Target, a helix-turn-helix protein from Bacillota (possibly a single domain of it): MSDIVIHLPLADYVQKVIDEKGLKLADVAKDSSLSEGYLDQIIRGLKSNPTRDEIICLAFGLKMNIPELYALMQIAGTPILSAGSRKDSIVYMTVTREMGLKRCMELLAECGEEFIILSNS

Starting design, an 83-residue minibinder: MSEEEILARAVKKLAEIHEEIKNRDLSAKEAYDIAKKQLLEFFPDADEEEKKLIEELAGRFAKMLVIGKAHDRIASGESPEEQ

The two are predicted to dock like this:
């Protein structure tokens, strides 16, 4: 028997987090390595299916902790971080220690991992 | 050594430890003890504050592994009738 799933639209959740944390769209774009135009499409509900890696990058720009990241990933319909993934363990550690996306990307690269971002920023 | 340098080096070391233990059936304490031991060996000159950071990182790592494995099993598992 499947559970009833209550989920917020991605756009509404992202806007809520931006408002609650007092973030500026330009700073979110910079810190997520996503363009302001792309973020605007997400916030306006015009982009419904960002990739998992884009969602992770967005979480860094939104200054999310682990519970917020997992909520974002679940709302977006992507799998949360996996215990079986070296890439995901690096993401987890860098999120929980607030190291930022740039540092996370550097550490991933040093371990032979990377984010795959199809959108341009 | 700065906190930022310890964090970066520790995250890389934990990625190596992760590859070594990810398929083992470990308790939270066992994962913590393994991570803590290997991190302390990796940072032999750590002072008391640095050791506290290392222990915190080992704890977060162990939590990620144990909670993540439980979540992965539920997401992939098929046994509502067994519960």
């Amino acid at each position: 028997m499947s559970d009833i799933v209550i989920h917020l639209p991605l756009a509404d959740y992202v806007q809520k987090v931006i408002d609650e944390k007092g973030l500026k769209l330009a700073d979110v774009a910079k810190d997520s390595s996503l363009s302001e135009g792309y973020l605007d499409q997400i916030i306006r509900g015009l982009k419904s299916n960002p990739t998992r890696d884009e969602i992770i990058c967005l979480a860094f720009g939104l200054k999310m902790n682990i519970p917020e990241l997992y909520a974002l990933m679940q709302i977006a319909g992507t799998p949360i971080l996996s215990a079986g993934s070296r890439k995901d363990s690096i993401v987890y550690m860098t999120v929980t220690r607030e190291m930022g996306l740039k540092r996370c990307m550097e550490l991933l690269a040093e371990c032979g991992e990377e984010f795959i971002i199809l959108s341009n920023s | 050594m700065s906190e930022e340098e310890i964090l970066a080096r520790a995250v890389k070391k934990l990625a190596e430890i992760h590859e070594e233990i990810k398929n083992r059936d470990l308790s939270a304490k066992e994962a913590y003890d393994i991570a803590k031991k290997q991190l302390l060996e990796f940072f032999p000159d750590a002072d008391e504050e640095e050791k506290k950071l290392i222990e915190e990182l080992a704890g977060r790592f162990a939590k990620m592994l144990v909670i993540g494995k439980a979540h992965d099993r539920i997401a992939s598992g098929e046994s509502p009738e067994e519960q």

The site combines a helical face of the target, which presents I90, Y92, M93, T96 and L107, with the loop from I80 to S85. The target's R86, R97, R103 and E110 supply charges. Helices 1 and 3 of the binder lie across this surface. All structures here are computed, and every effect on binding is judged from those models rather than measured.

## Round 1: H18D

With H18D introduced, the predicted affinity for the target falls sharply. H18, on binder helix 1, hydrogen-bonds to the backbone of the target's A83 and rests against G84, S85 and S89. The aspartate variant cannot be placed reliably on the target. A short carboxylate probably replaces neither the ring's packing nor its hydrogen bond. The starting design stays.

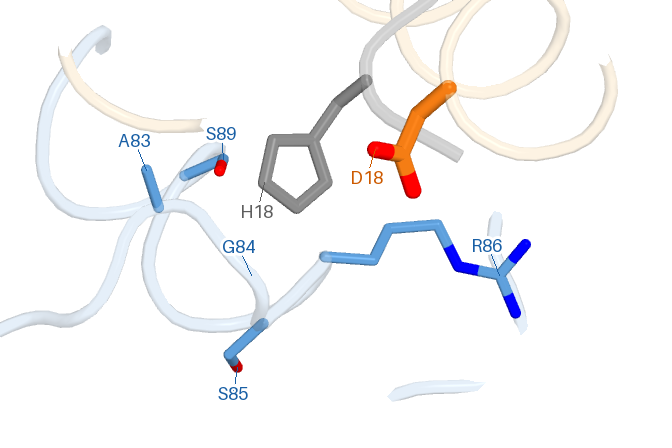
H18D beside target A83, G84, S85, R86 and S89, with the old side chain in gray, the new one in orange and target residues in blue. Here and below, any dashes link polar atoms that lie close in one sampled model; the description keeps to bonds found in a majority of the models.

## Round 2: A8E

A8E, applied to the starting design, yields a much looser predicted binder. A8, on helix 1, only grazes the target's M99 and L107, yet with glutamate no dependable complex emerges. A larger, charged side chain may be hard to accommodate beside these nonpolar residues, so light contact need not mean spare room. Alanine is kept.

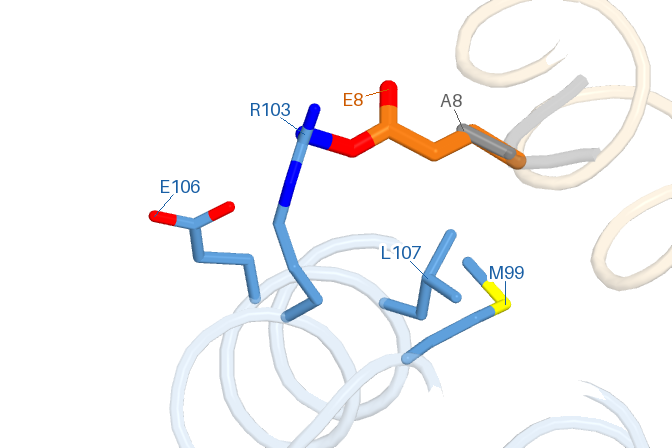
A8E with target M99, R103, E106 and L107.

## Round 3: R60D

For R60D, the predicted affinity is improved. R60, on helix 3, packs against the target's M93 and T96 and hydrogen-bonds to T96, but it also puts a positive charge near R97. Aspartate keeps the packing, gives up the hydrogen bond and forms a salt bridge with R97. Turning repulsion into attraction is the likely gain. This variant becomes the best design so far.

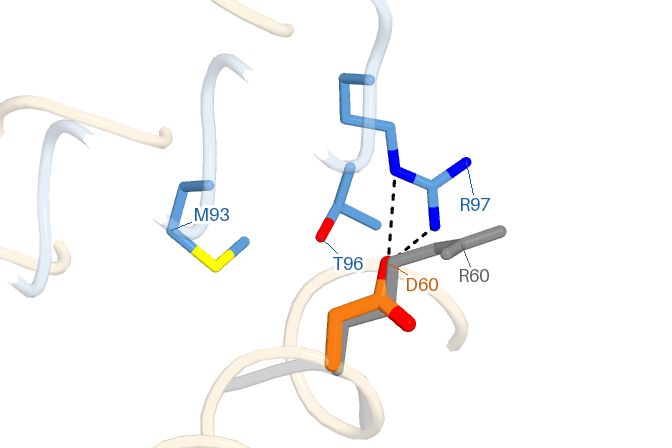
R60D with target M93, T96 and R97.

## Round 4: M64P

Variant M64P behaves in the models as a severely compromised binder. M64 lies within helix 3, against the target's S89 and Y92, and the proline variant has no trustworthy binding position. Proline lacks the backbone NH that a helix needs and cannot reach as far as methionine, so it probably disturbs both helix and packing. It is not carried forward.

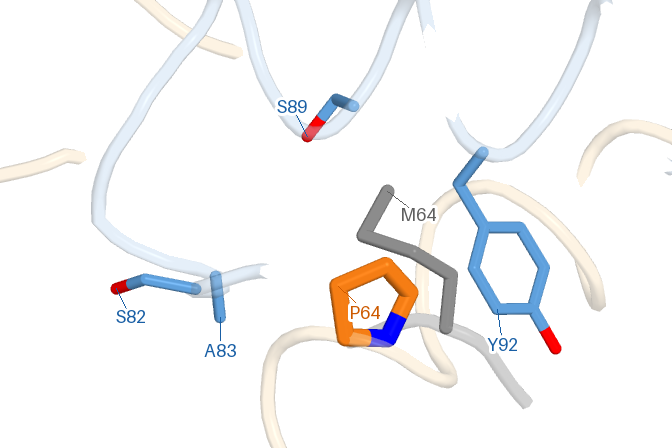
M64P with target S82, A83, S89 and Y92.

## Round 5: L53G/D72M

The predicted effect of L53G/D72M on binding is strongly unfavorable. Both positions are on helix 3. Position 53 only brushes the target's R97, before and after. D72 sits against the target's S82 and hydrogen-bonds to it and to the A83 backbone, whereas methionine makes no lasting contact. The binder's F61 newly packs on the target's M93.

Glycine may weaken the helix, and the lost hydrogen bonds may matter, but the two effects cannot be separated. Neither substitution is kept.

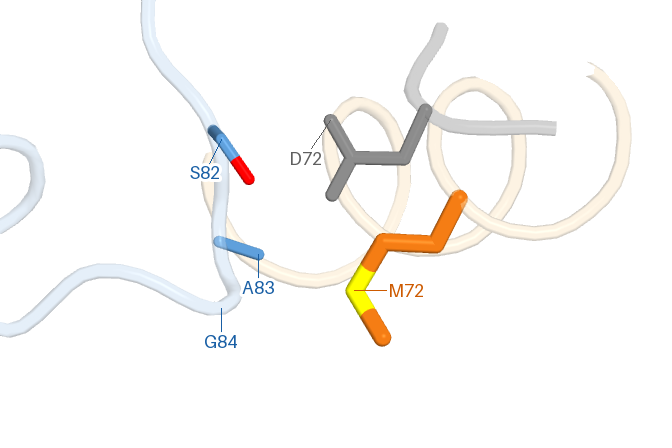
D72M with target S82, A83 and G84.

## Round 6: E19V

With E19V in place, the computed affinity drops. E19, on helix 1, lies along the target's R86, which the shorter valine scarcely reaches. No salt bridge is modelled here, though a long acidic side chain plausibly suits an arginine neighbor. Valine is also a poorer helix former. Glutamate stays.

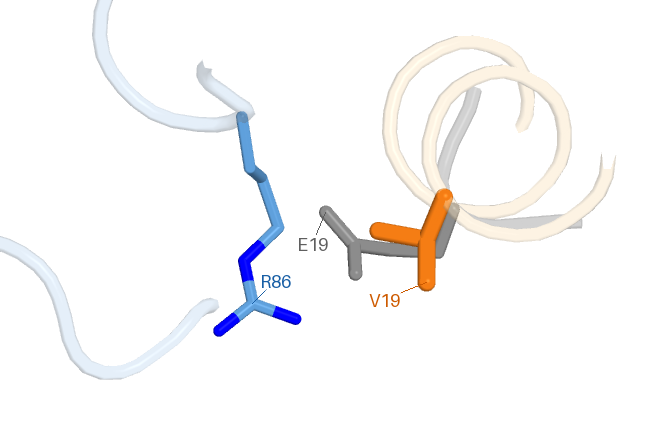
E19V with target R86.

## Round 7: D60K

D60K gives a looser predicted binder than the best design so far. Lysine still packs on the target's M93 and T96, and it hydrogen-bonds to T96 as the original arginine does, but the salt bridge to R97 is gone. That charge pair appears to be worth more than the hydrogen bond, and D60 is retained.

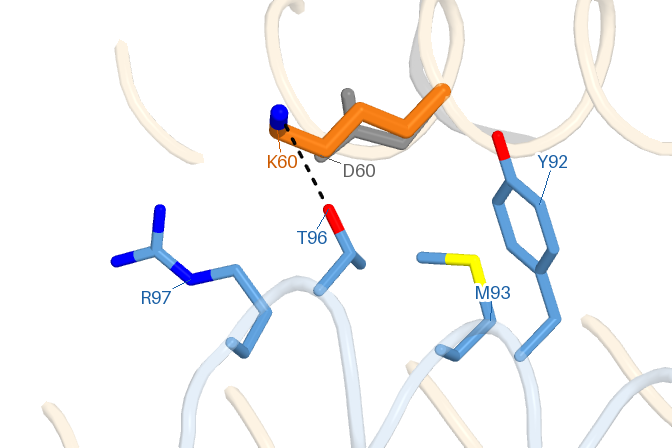
D60K with target Y92, M93, T96 and R97.

## Round 8: A15K/M64Y

For A15K/M64Y, the predicted affinity is badly compromised. A15, on helix 1, fits against the target's R86 and I90, while M64 meets S89 and Y92. The double variant finds no convincing placement. Lysine could crowd its site and repel R86, or tyrosine's ring and hydroxyl could fit poorly, and this round cannot tell which. Both are dropped.

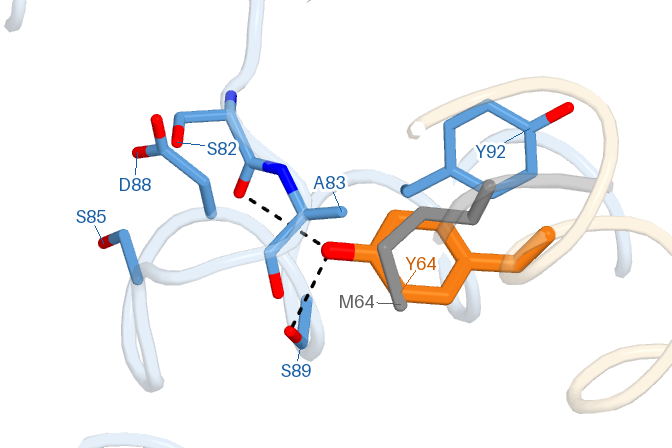
M64Y with target S82, A83, S85, D88, S89 and Y92.

## Round 9: H71M

Variant H71M is predicted to bind about as well as the best design so far. Histidine and methionine at this helix 3 position both pack on I80 in the target's loop. The contact seems to need some side-chain surface rather than the imidazole ring itself. With no clear gain, H71 remains.

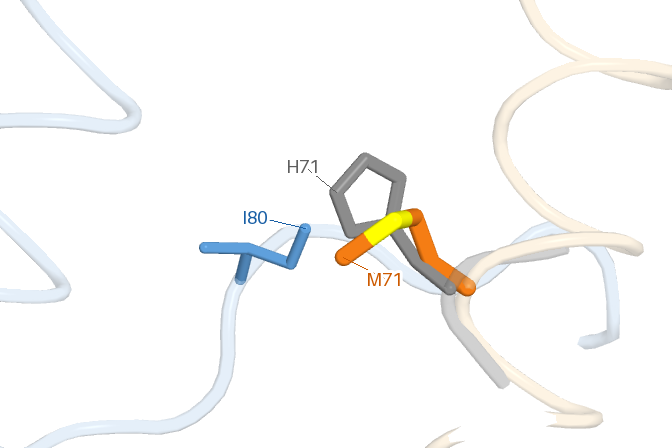
H71M with target I80.

## Round 10: L57E

The modelled effect of L57E on binding is unfavorable. L57, on helix 3, packs against the target's M93 and R97. Glutamate stays against R97 and adds a salt bridge to it, but loses M93. Elsewhere, the binder's D72 gains a hydrogen bond to the target's G84 backbone.

The binder's E56 and D60 are already placed to pair with R97, so another acid probably adds less than the nonpolar contact it removes. Leucine is kept.

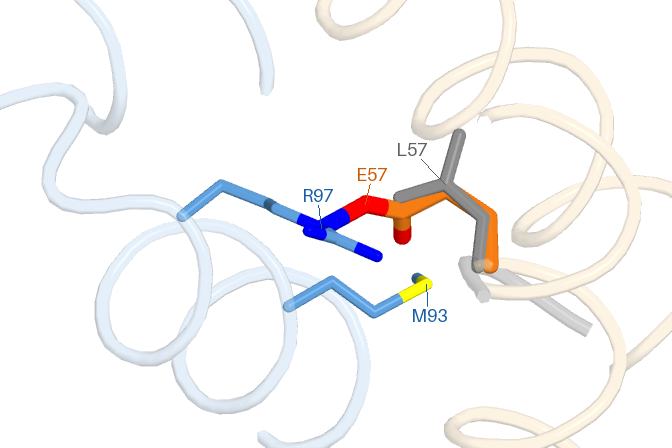
L57E with target M93 and R97.

## Round 11: A15L

Once A15L is introduced, the predicted affinity declines. Leucine touches the target's R86 and I90 just as alanine does, but other packing along helix 1 disappears: the binder's V11 leaves I90, K12 no longer rests on E110, and H18 leaves S85. The larger side chain seems to prop the helix away from the target. A15 stays.

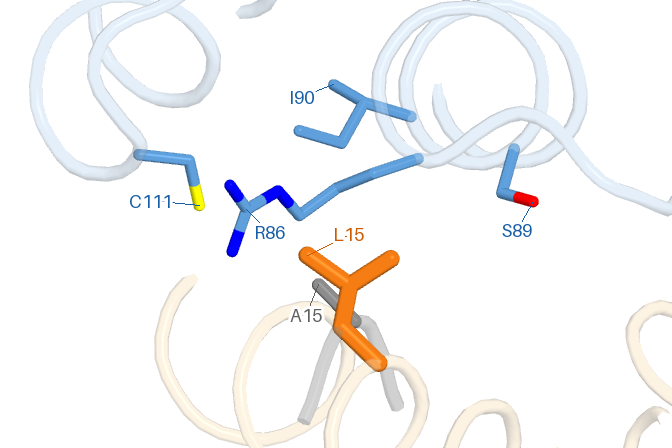
A15L with target R86, S89, I90 and C111.

## Round 12: D60A

D60A yields a binder expected to hold the target more loosely. Alanine preserves the packing on the target's M93 and T96 but cannot pair with R97. A salt bridge from the binder's E4 to R103 reappears and M64 reaches the target's D88, without making up the difference. Alanine brings no positive charge, which suggests that aspartate contributes real attraction beyond relieving repulsion. D60 is retained.

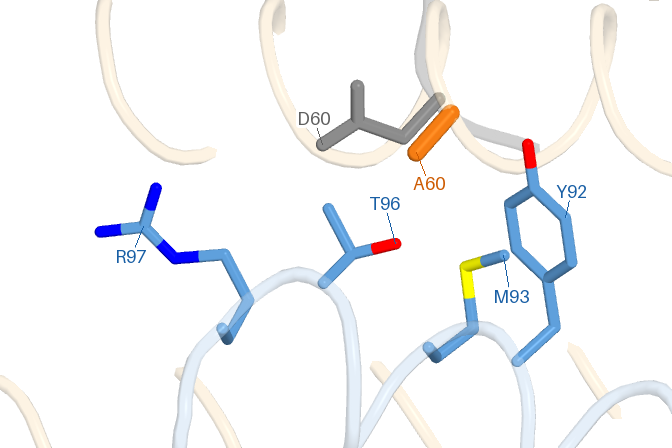
D60A with target Y92, M93, T96 and R97.

## Round 13: K63I

For K63I, the predicted affinity is essentially unaltered. This helix 3 position only skims the target's Y92, whether it holds lysine or isoleucine. A more hydrophobic side chain seems to offer little when it makes no closer contact. K63 is left as it is.

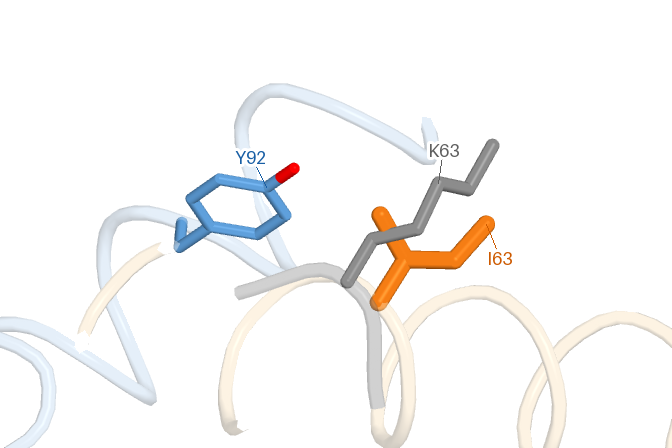
K63I with target Y92.

## Round 14: H71K/D72S

Variant H71K/D72S behaves as a compromised binder in the prediction. Lysine maintains the packing on the target's I80, but serine makes none of the steady contacts that D72 has with S82 and A83. The binder's E4 again pairs with the target's R103. A weaker hold on the loop is a plausible cause, although the new positive charge at 71 could also contribute. Neither substitution is adopted.

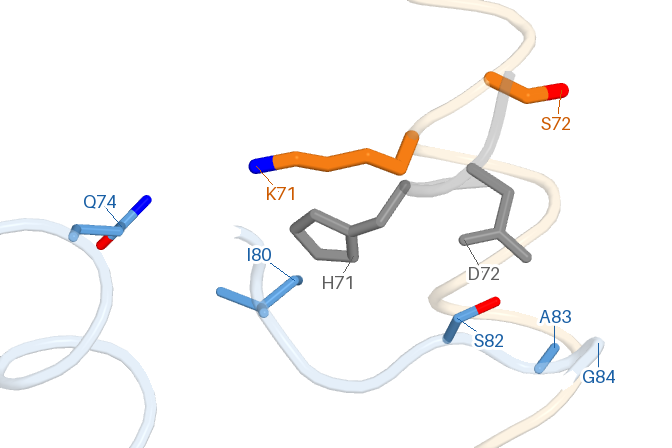
H71K/D72S with target Q74, I80, S82, A83 and G84.

## Round 15: M64F/D72L

The predicted effect of M64F/D72L on binding is strongly favorable. Phenylalanine keeps methionine's contacts with the target's S89 and Y92 and extends to S82, A83 and D88, spanning loop and helix. Leucine at 72 gives up aspartate's hydrogen bonds and only grazes S82.

The broad packing of the aromatic ring is the likeliest explanation, but neither substitution is tested alone. The D72 hydrogen bonds are evidently dispensable in this setting. The similar tyrosine of round 8 comes paired with A15K, so that result cannot be pinned on its hydroxyl. Both substitutions join R60D in the new best design so far.

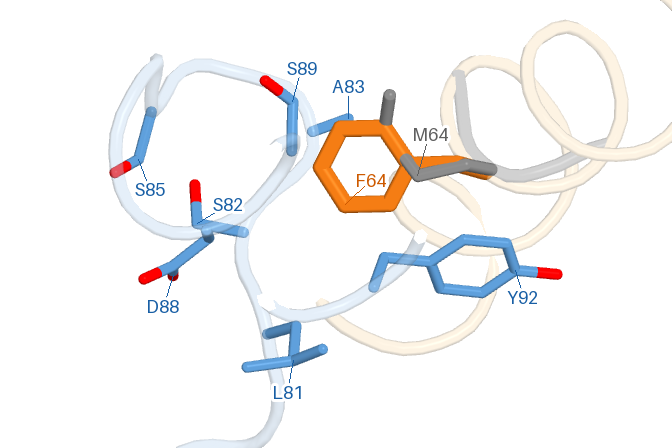
M64F with target L81, S82, A83, S85, D88, S89 and Y92.

## Round 16: E4D/L57Y

With E4D/L57Y introduced, the computed affinity falls steeply. On helix 1, shortening E4 to aspartate breaks its salt bridge and leaves it barely within reach of the target's R103. Tyrosine at 57 keeps contact with R97 but loses M93. The binder's V11 also loses M93, while H18 gains packing on A83.

As with L57E, poorer coverage of M93 accompanies the decline, though the lost salt bridge may share the responsibility. E4 and L57 stay.

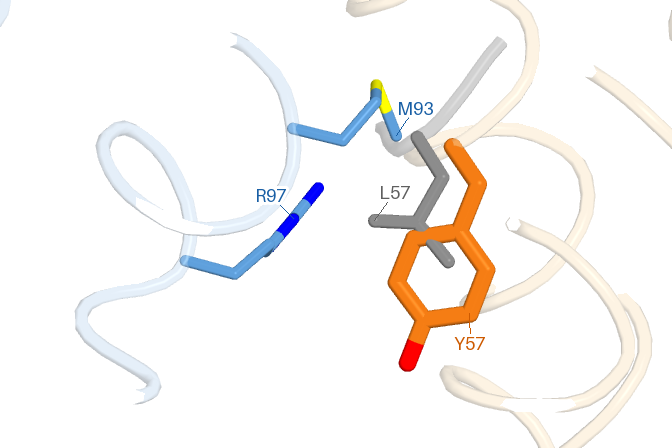
L57Y with target M93 and R97.

## Round 17: D60K

D60K, now applied to the design carrying F64 and L72, yields a looser predicted binder. Lysine packs on the target's M93, T96 and R97 but forfeits the salt bridge. The binder's E3 pairs with R97 instead, apparently without compensating. The preference for aspartate over lysine holds in both backgrounds, and D60 stays.

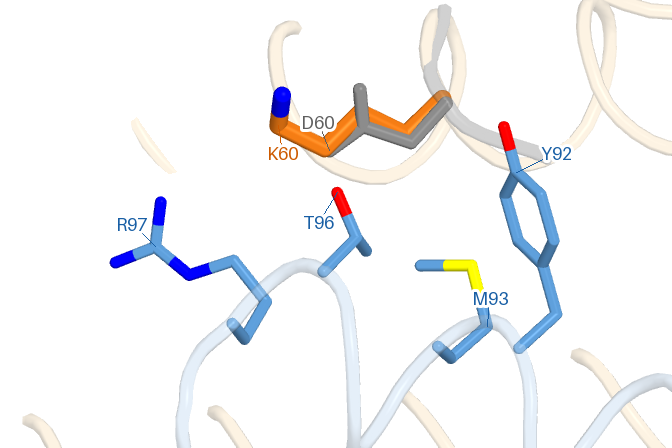
D60K with target Y92, M93, T96 and R97.

## The resulting design

The best design overall carries R60D/M64F/D72L. It is predicted to bind far better than the starting design, with a confidently modelled interface.

Its sequence: MSEEEILARAVKKLAEIHEEIKNRDLSAKEAYDIAKKQLLEFFPDADEEEKKLIEELAGDFAKFLVIGKAHLRIASGESPEEQ

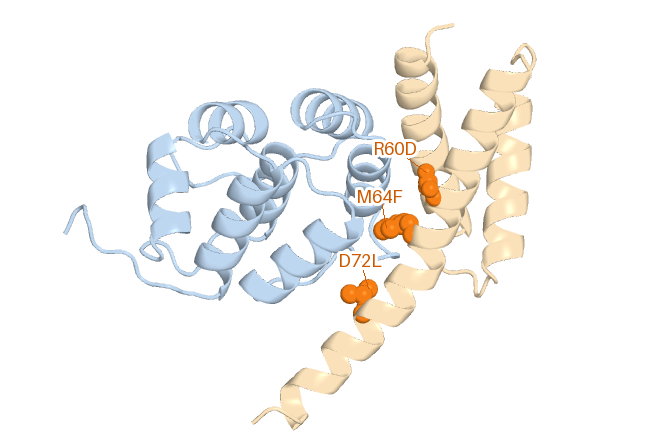
The final complex, with the target in pale blue, the binder in pale orange and side chains that differ from the start as orange spheres.

## What the target wants

The predictions favor a nonpolar center around the target's M93, which the binder's V11, L14 and L57 contact, with V11 also reaching I90 and L107 and L7 resting on R97 and M99. At 57, leucine fares better than glutamate or, in a paired substitution, tyrosine. Phenylalanine at 64, together with leucine at 72, is favored where the target's loop meets S89 and Y92. Small side chains suit binder positions 8 and 15, and histidine at 18 fits the loop around A83.

Around that center, the models favor acids facing the target's arginines. The clearest case is D60, which joins E56 at R97. E19 lies along R86, and E4 pairs with R103, although that bridge comes and goes between models. The binder's K12 supplies the opposite charge for the target's E110. Positions 63 and 71 look more tolerant, accepting isoleucine and methionine respectively with little predicted change.

The predictions argue against a positive charge at 60, bulk at 15, acids at 8 or 18, proline at 64 within helix 3, and trading packing on M93 for another salt bridge.